The target, a response regulator from a Nitrospirota bacterium (possibly just one domain of it): MVDSKKILIADDSEFVHHICKARLARCKDYVFLSARNGHEAYEILSKEDKIALIILDLNMPLMNGVEFLKKMGKNPSYKEIPVIVLSTDENEEMTKILHYLGAWGFVKKSRTDGFVSIIEDALANKPSPLKFYNSSGH

The starting design, a 67-residue minibinder: MTDEEFDELYQMYRNDKPAAREKLKTITDEELDAISDYFASQIGKKYTVEQALNFMAFVLDEYLAQQ

A model of the two together, with the target as the first chain:
Amino acid sequence: MVDSKKILIADDSEFVHHICKARLARCKDYVFLSARNGHEAYEILSKEDKIALIILDLNMPLMNGVEFLKKMGKNPSYKEIPVIVLSTDENEEMTKILHYLGAWGFVKKSRTDGFVSIIEDALANKPSPLKFYNSSGH
Amino acid sequence: MTDEEFDELYQMYRNDKPAAREKLKTITDEELDAISDYFASQIGKKYTVEQALNFMAFVLDEYLAQQ
């Protein structure tokens, strides 16, 4: 039996969960884990082995997505898990700080094309497209 | 820093960016982390996601300029 990759979706909107699952189910047989806030997402992350990718909304009750991202980054066990941030807005300032906090990529919620490919790139361990703060060396 | 000191720094950023830059010139790793913790915690309370992340990016830019 082939182990399907586990994708954690953290968003307080049931509609977002349905759309993400529908877009991804057309391409591959994924296992989806759903959380409605950062507390639920972190609990799932701590109890499930081998989560391959996290799709993360920033506006969530109880623990927001930024708090989740910071908490996740404090645990070395989660360092290799790519996080794709979903948002309604995108600007360079926001993408810079999210990358610094550990996000792998950033996708507008309204974008229908390119969504699957960015998820697949992250799952394939390709370099993050967010490069703004890693150019300085020693 | 107290909550009031963090909020005052944000107001300085909004009203007098050169003064905010001067105050952030010597920011330590620990201070950067404290600022980011506070503003992340205030999303959906005192600040919107955009307000908090834009300010945290401003602080990060000043921190990195010291490198």

The site centres on a greasy patch formed by the target's Val66, Met94, Ile97 and Leu98, with Tyr100 and Tyr133 at one edge. Target Lys70, Lys74, Asp89 and Glu93 put charges around the rim. The binder meets this surface with its third and fourth helices and the loop between them. All structures and binding outcomes here are computed, and none has been measured.

The first design makes the edits I43P and L64F. The binder's loop residue Ile43 rests on target Asn64 and Val66, and its Leu64 on target Tyr133. The pair comes out behind the start in the prediction. The binder shifts, bringing proline to target Met63 and phenylalanine to Tyr100, and loosening its hold on Val66, which may explain the setback.

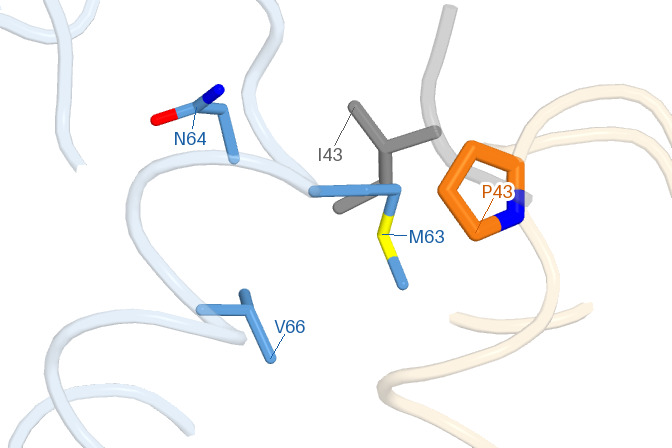
I43P near target Met63, Asn64 and Val66, with the old side chain in gray, the new one in orange and target residues in blue. The close-ups each come from a single predicted structure, whose polar contacts are dashed; the text follows the consensus of the predictions, so the two can differ.

Next come A40S and V49A. Binder Ala40 sits against target Val66 and hydrogen-bonds through its backbone to Asn64, while binder Val49 touches target Leu58. The calculation strongly disfavors this design and finds no reliable pose. Adding a hydroxyl at one nonpolar contact and trimming another could both weaken the fit.

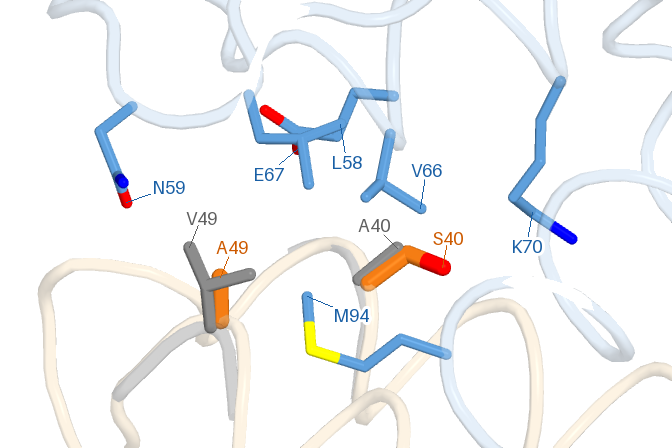
A40S and V49A with target Leu58, Val66 and their neighbours.

L32I changes a binder residue that only grazes target Tyr100, and L53W one nestled among target Val66, Met94, Ile97 and Leu98. Predicted binding is far weaker, with no dependable placement. Tryptophan is plausibly too bulky for the space leucine fills.

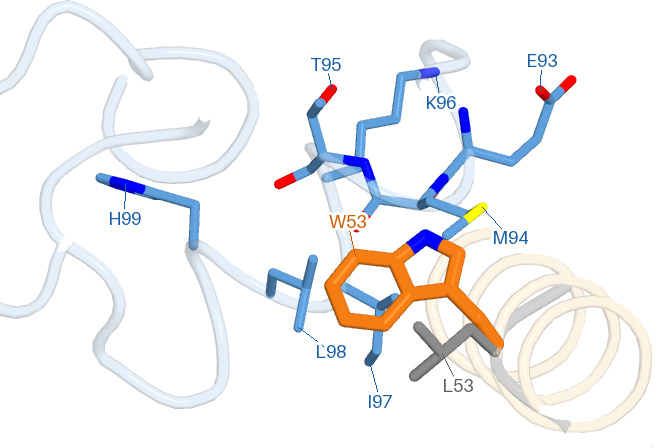
L53W laid onto the earlier pose, beside target Met94, Ile97 and Leu98.

F6K alters the binder's first helix, which has no steady target contact there, and E50R replaces a glutamate close to target Asp89. This design comes out ahead in the prediction and becomes the best design so far. Lys6 stays clear of the target, but Arg50 forms a salt bridge with Asp89, and binder Asp37 gains one with target Lys74. Turning repulsion into attraction at position 50 is the likeliest cause.

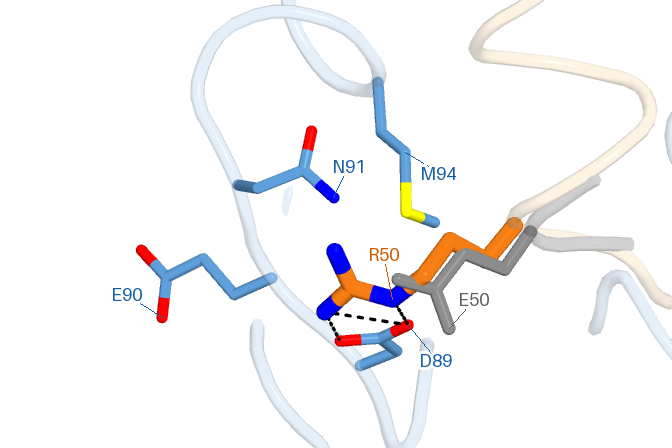
E50R beside target Asp89, Glu90, Asn91 and Met94.

R50K then swaps that bridging arginine, while N54L replaces a binder asparagine that merely brushes target Asn91, Glu93 and Met94. Together they are predicted to improve binding, and both are carried forward. Lys50 keeps the bridge to Asp89 and packs against it and Met94, which Leu54 also covers. Burying more of the methionine may outweigh the bridges lost between binder Asp33 and target Lys70, and between binder Asp37 and target Lys74.

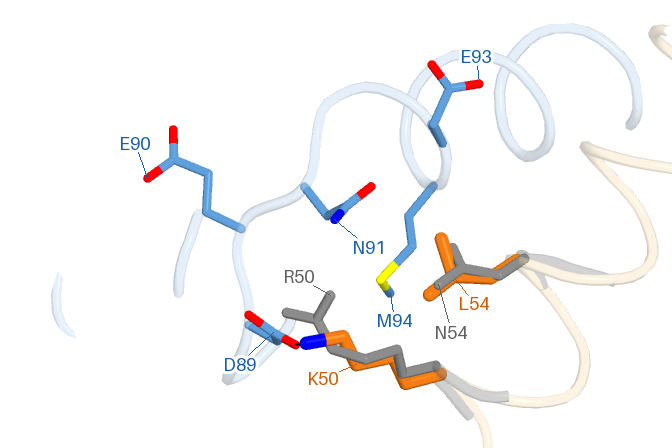
R50K and N54L around target Asp89, Glu93 and Met94.

S36R and L60I follow. Binder Ser36 hydrogen-bonds to target Lys70, and binder Leu60 lies on target Ile97 and Tyr100. The result falls far behind in the prediction. Arg36 makes only glancing contacts, Ile60 trades Ile97 for Tyr133, and binder Ala57 also leaves Ile97. Poorer coverage of Ile97, or a positive charge near Lys70, could be responsible.

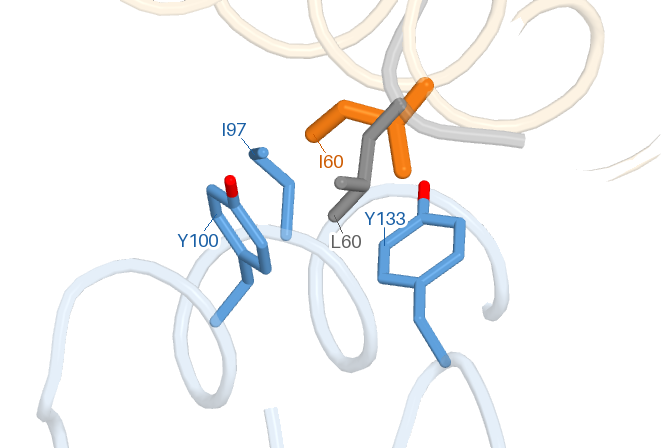
L60I with target Ile97, Tyr100 and Tyr133.

A40E and L60F enlarge the binder's alanine at target Asn64 and Val66 and its leucine at Ile97 and Tyr100. They are predicted to impair binding severely, and no convincing complex emerges. Glutamate would put a charge near the target's Val66 and acidic Glu67, and phenylalanine may crowd its own site.

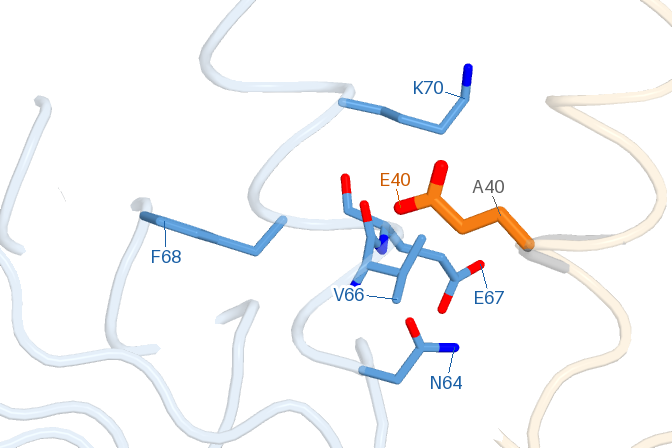
A40E laid onto the earlier pose, near target Asn64, Val66, Glu67 and Lys70.

D37S removes the binder's salt bridge to target Lys70. Its partner edit, D61E, lengthens an acid that now bridges to target Lys96 but also lies near Glu93. Predicted binding is about unchanged, and neither edit is kept. Ser37 hardly reaches Lys70, but binder Asp33 picks up both Lys70 and Lys74, perhaps compensating. Glu61 rests on target Tyr133, still close to Glu93.

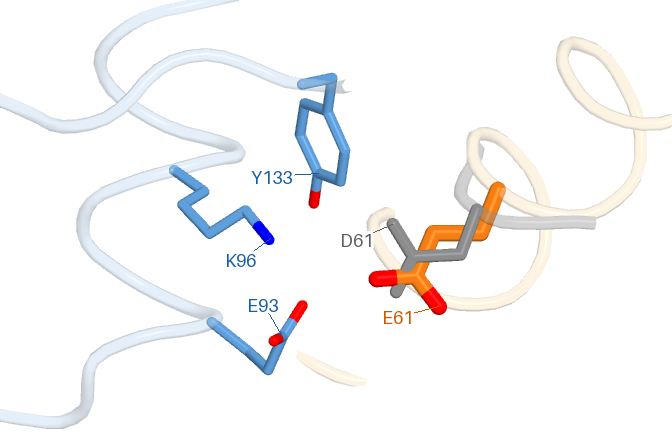
D61E among target Glu93, Lys96 and Tyr133.

The next design combines D29P, S36G and L60V. Binder Asp29 has no steady target contact, Ser36 hydrogen-bonds to target Lys70, and Leu60 covers target Ile97 and Tyr100. It is predicted to bind more tightly and takes over as the best design so far. Pro29 stays off the interface and Gly36 scarcely meets Lys70, but Val60 reaches Ile97, Tyr100 and Tyr133 together. Binder Asp33 bridges to both Lys70 and Lys74, and Asp37 packs against Lys70. Smaller side chains may let the helices settle closer, though no edit can be credited alone.

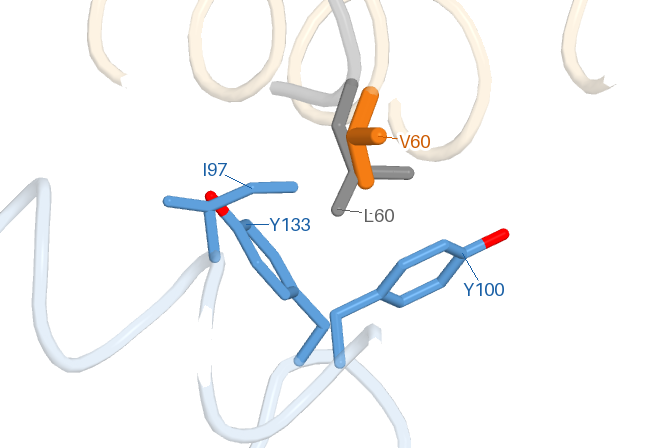
L60V against target Ile97, Tyr100 and Tyr133.

G36S restores serine where the binder skims target Lys70, and A40I enlarges the alanine now touching target Asn64, Val66 and Glu67. The calculation disfavors the pair. Ile40 keeps those contacts and adds Lys70, but Ser36 does not regain its hydrogen bond. Binder Asp33 loses its bridge to target Lys74 and Asp37 its packing on Lys70, suggesting that added bulk disturbs this edge.

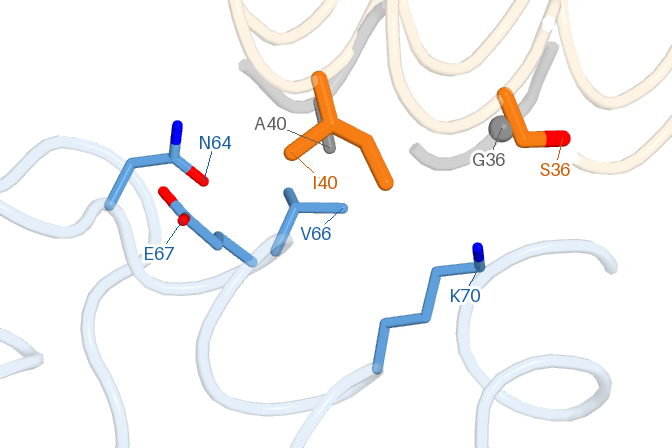
A40I and G36S near target Asn64, Val66, Glu67 and Lys70.

A40N changes the same alanine, and D61S replaces a binder aspartate that now packs on target Tyr133 and hydrogen-bonds to it, close to Glu93. The design is predicted to bind much more weakly and has no trustworthy pose. Asparagine may suit Val66 poorly, and serine may be too short to reach the tyrosine.

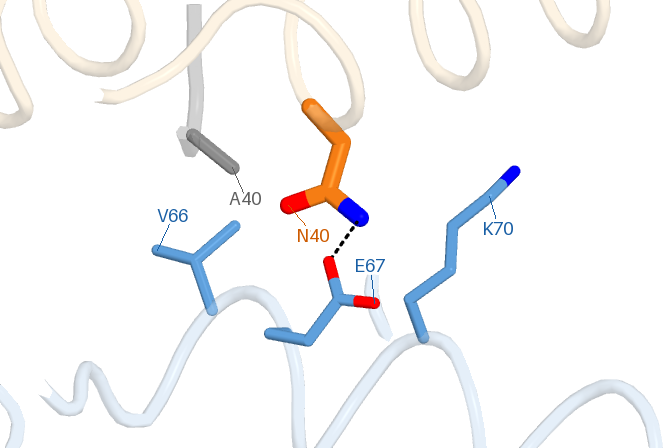
A40N beside target Val66, Glu67 and Lys70.

A40H is paired with L53I, changing the binder's alanine by target Val66 and its leucine in the middle of the greasy patch. This comes out well behind in the prediction. The binder docks differently, with His40 on target Leu62 and Ile53 on Leu62, Met94 and Ile97. Neither touches Val66, so the ring or the altered branching may not fit the original arrangement.

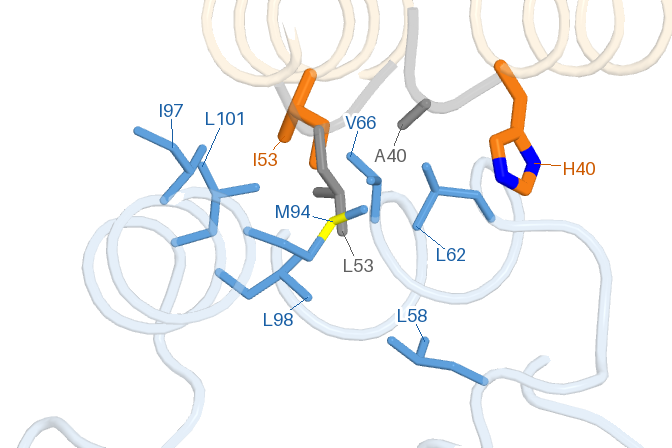
L53I and A40H with target Leu62, Val66, Met94 and Ile97.

L32S, L53N and L64R make three binder leucines polar: one grazing target Tyr100, the central one, and one resting on Tyr133. The calculation disfavors them heavily, leaving the pose unresolved. Asn53 is a natural suspect, since an amide would find few hydrogen-bond partners among those nonpolar side chains.

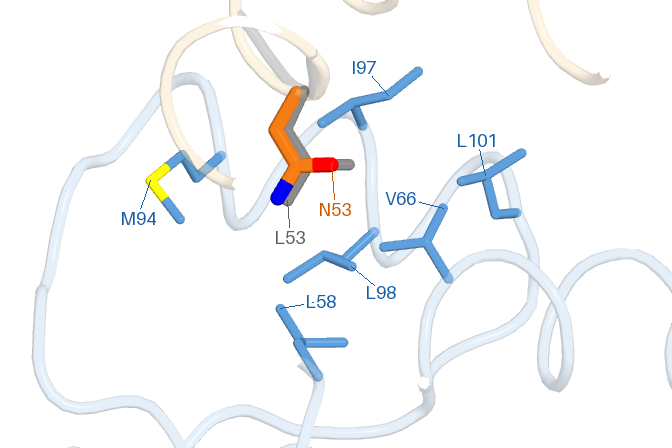
L53N laid onto the earlier pose, among target Val66, Met94, Ile97 and Leu98.

D37R reverses a binder charge that now pairs with target Lys70 and Lys74, and L54F enlarges the leucine on target Glu93 and Met94. Binding is predicted to be greatly impaired. In a different pose, Arg37 just brushes target Pro61 while Phe54 lands on Ile97 and Tyr100. Repulsion from the lysines could drive the move, as could the larger ring.

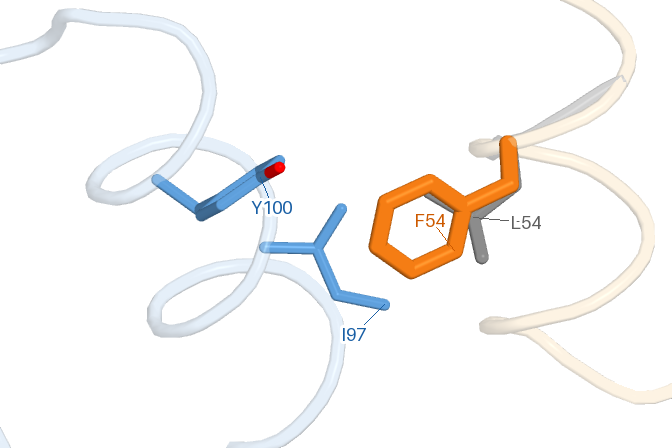
L54F by target Ile97 and Tyr100, with the old binder laid onto the new pose.

D33K and D37S replace both binder acids facing target Lys70 and Lys74, while M56I changes a methionine lying on target Ile97 and Leu101. The prediction puts this design far behind, without a credible pose. Ser37 was tolerated earlier with Asp33 present, so losing both acids and adding a positive charge is a likely problem, though Ile56 may contribute.

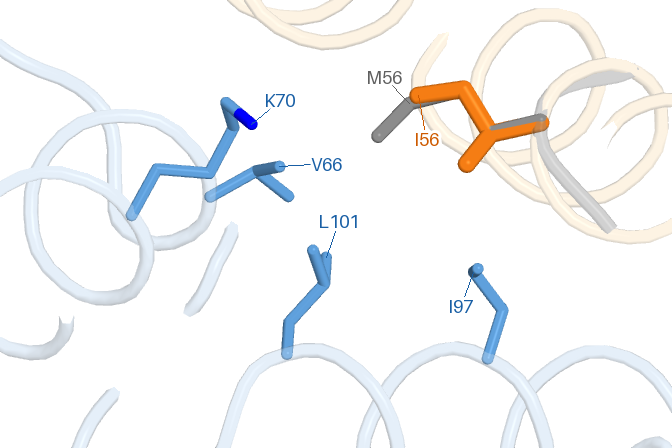
M56I laid onto the earlier pose, near target Ile97 and Leu101.

D37N neutralizes one of those acids, and I43L reshapes the binder's loop contact with target Asn64 and Val66. Much weaker binding is predicted, and the binder's position is uncertain. The earlier tolerance of Ser37 hints that the loop edit matters, but the contacts do not explain so large a drop.

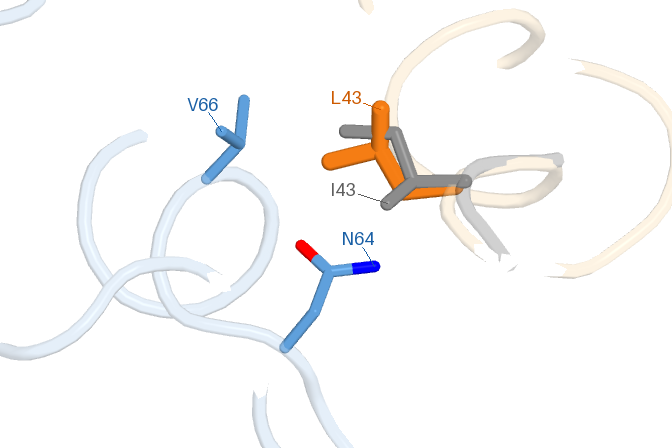
I43L laid onto the earlier pose, beside target Asn64 and Val66.

A57Y and V60P change two binder residues on target Ile97, with Val60 also touching Tyr100 and Tyr133. The design is sharply disfavored by the calculation, which settles on no clear pose. Tyrosine probably lacks room, and proline tends to disrupt a helix.

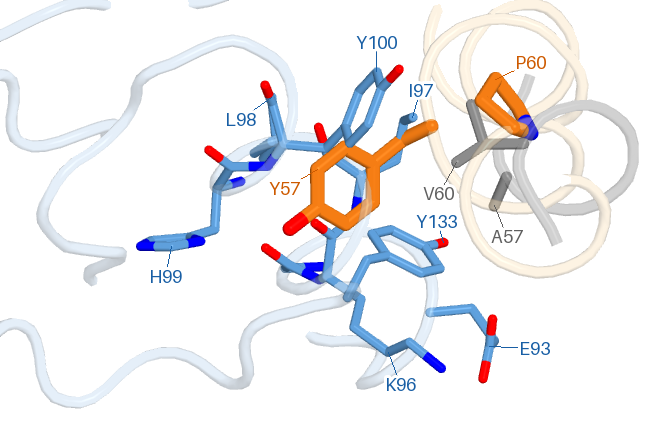
A57Y and V60P laid onto the earlier pose, around target Ile97, Tyr100 and Tyr133.

L53I returns, now with A57M, altering the binder's central leucine and its alanine against target Ile97. The pair is predicted to impair binding badly and yields no firm placement. Isoleucine branches closer to the backbone than leucine and may fill the patch poorly, while methionine may overfill the alanine's space.

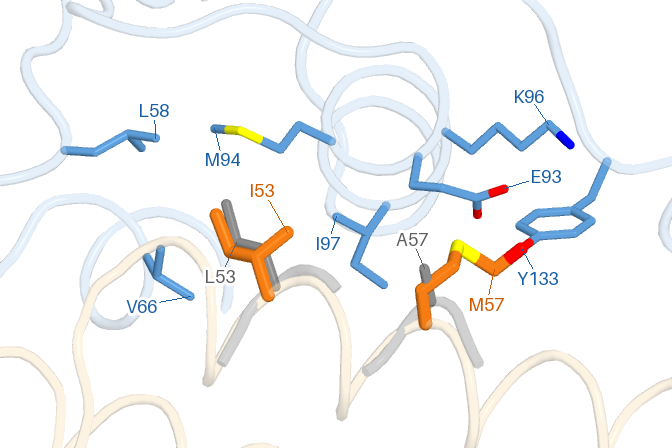
L53I and A57M with target Val66, Met94 and Ile97.

A57E puts an acid where the binder touches target Ile97, and D61E extends the acid by target Tyr133 and Glu93. This design trails by a wide margin in the prediction, with no well-defined complex. Glu61 appeared earlier without overall harm, so suspicion falls on Glu57, a larger, charged residue between nonpolar Ile97 and acidic Glu93.

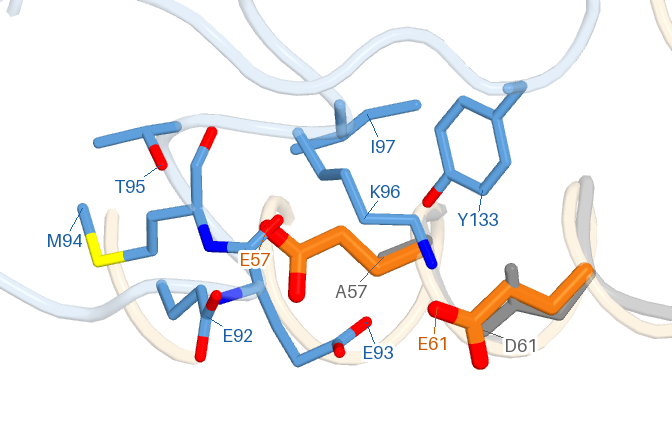
A57E and D61E laid onto the earlier pose, near target Glu93, Ile97 and Tyr133.

The best design overall carries F6K, D29P, S36G, E50K, N54L and L60V. It is predicted to bind far more tightly than the start, and its interface is modelled with confidence.

Its sequence: MTDEEKDELYQMYRNDKPAAREKLKTITPEELDAIGDYFASQIGKKYTVKQALLFMAFVVDEYLAQQ

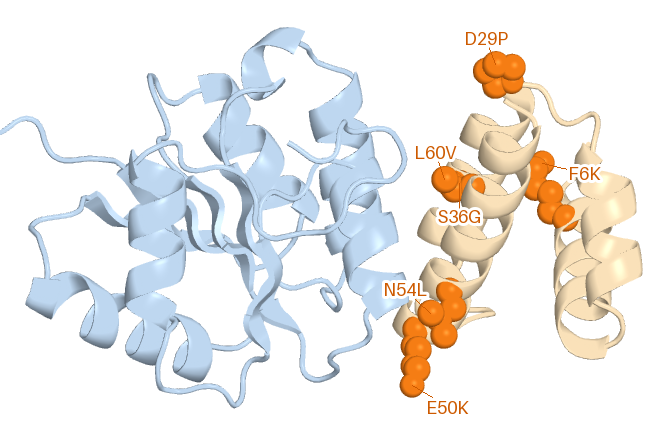
The whole complex, with the target in pale blue, the binder in pale orange and the side chains that differ from the start as orange spheres.

For this target, the predictions favor a closely fitted nonpolar core. Binder Leu53 fills the patch of target Val66, Met94, Ile97 and Leu98. Leu54 covers Met94, Met56 and Ala57 lie on Ile97, and a compact Val60 reaches from Ile97 to both tyrosines. Binder Ala40 and Ile43 hold the target's Asn64 and Val66, Val49 meets Leu58, and Asp61 and Leu64 meet Tyr133. At the rim, the calculation favors complementary charges: a basic residue at binder position 50 for target Asp89, and acids at 33 and 37, with a small residue at 36, for target Lys70 and Lys74.

The predictions argue against bulkier or polar residues at binder positions 40 and 57, replacing Leu53, proline at 60, and positive charges facing the target's lysines. Because the edits always came in groups, these preferences are inferences from the overall pattern.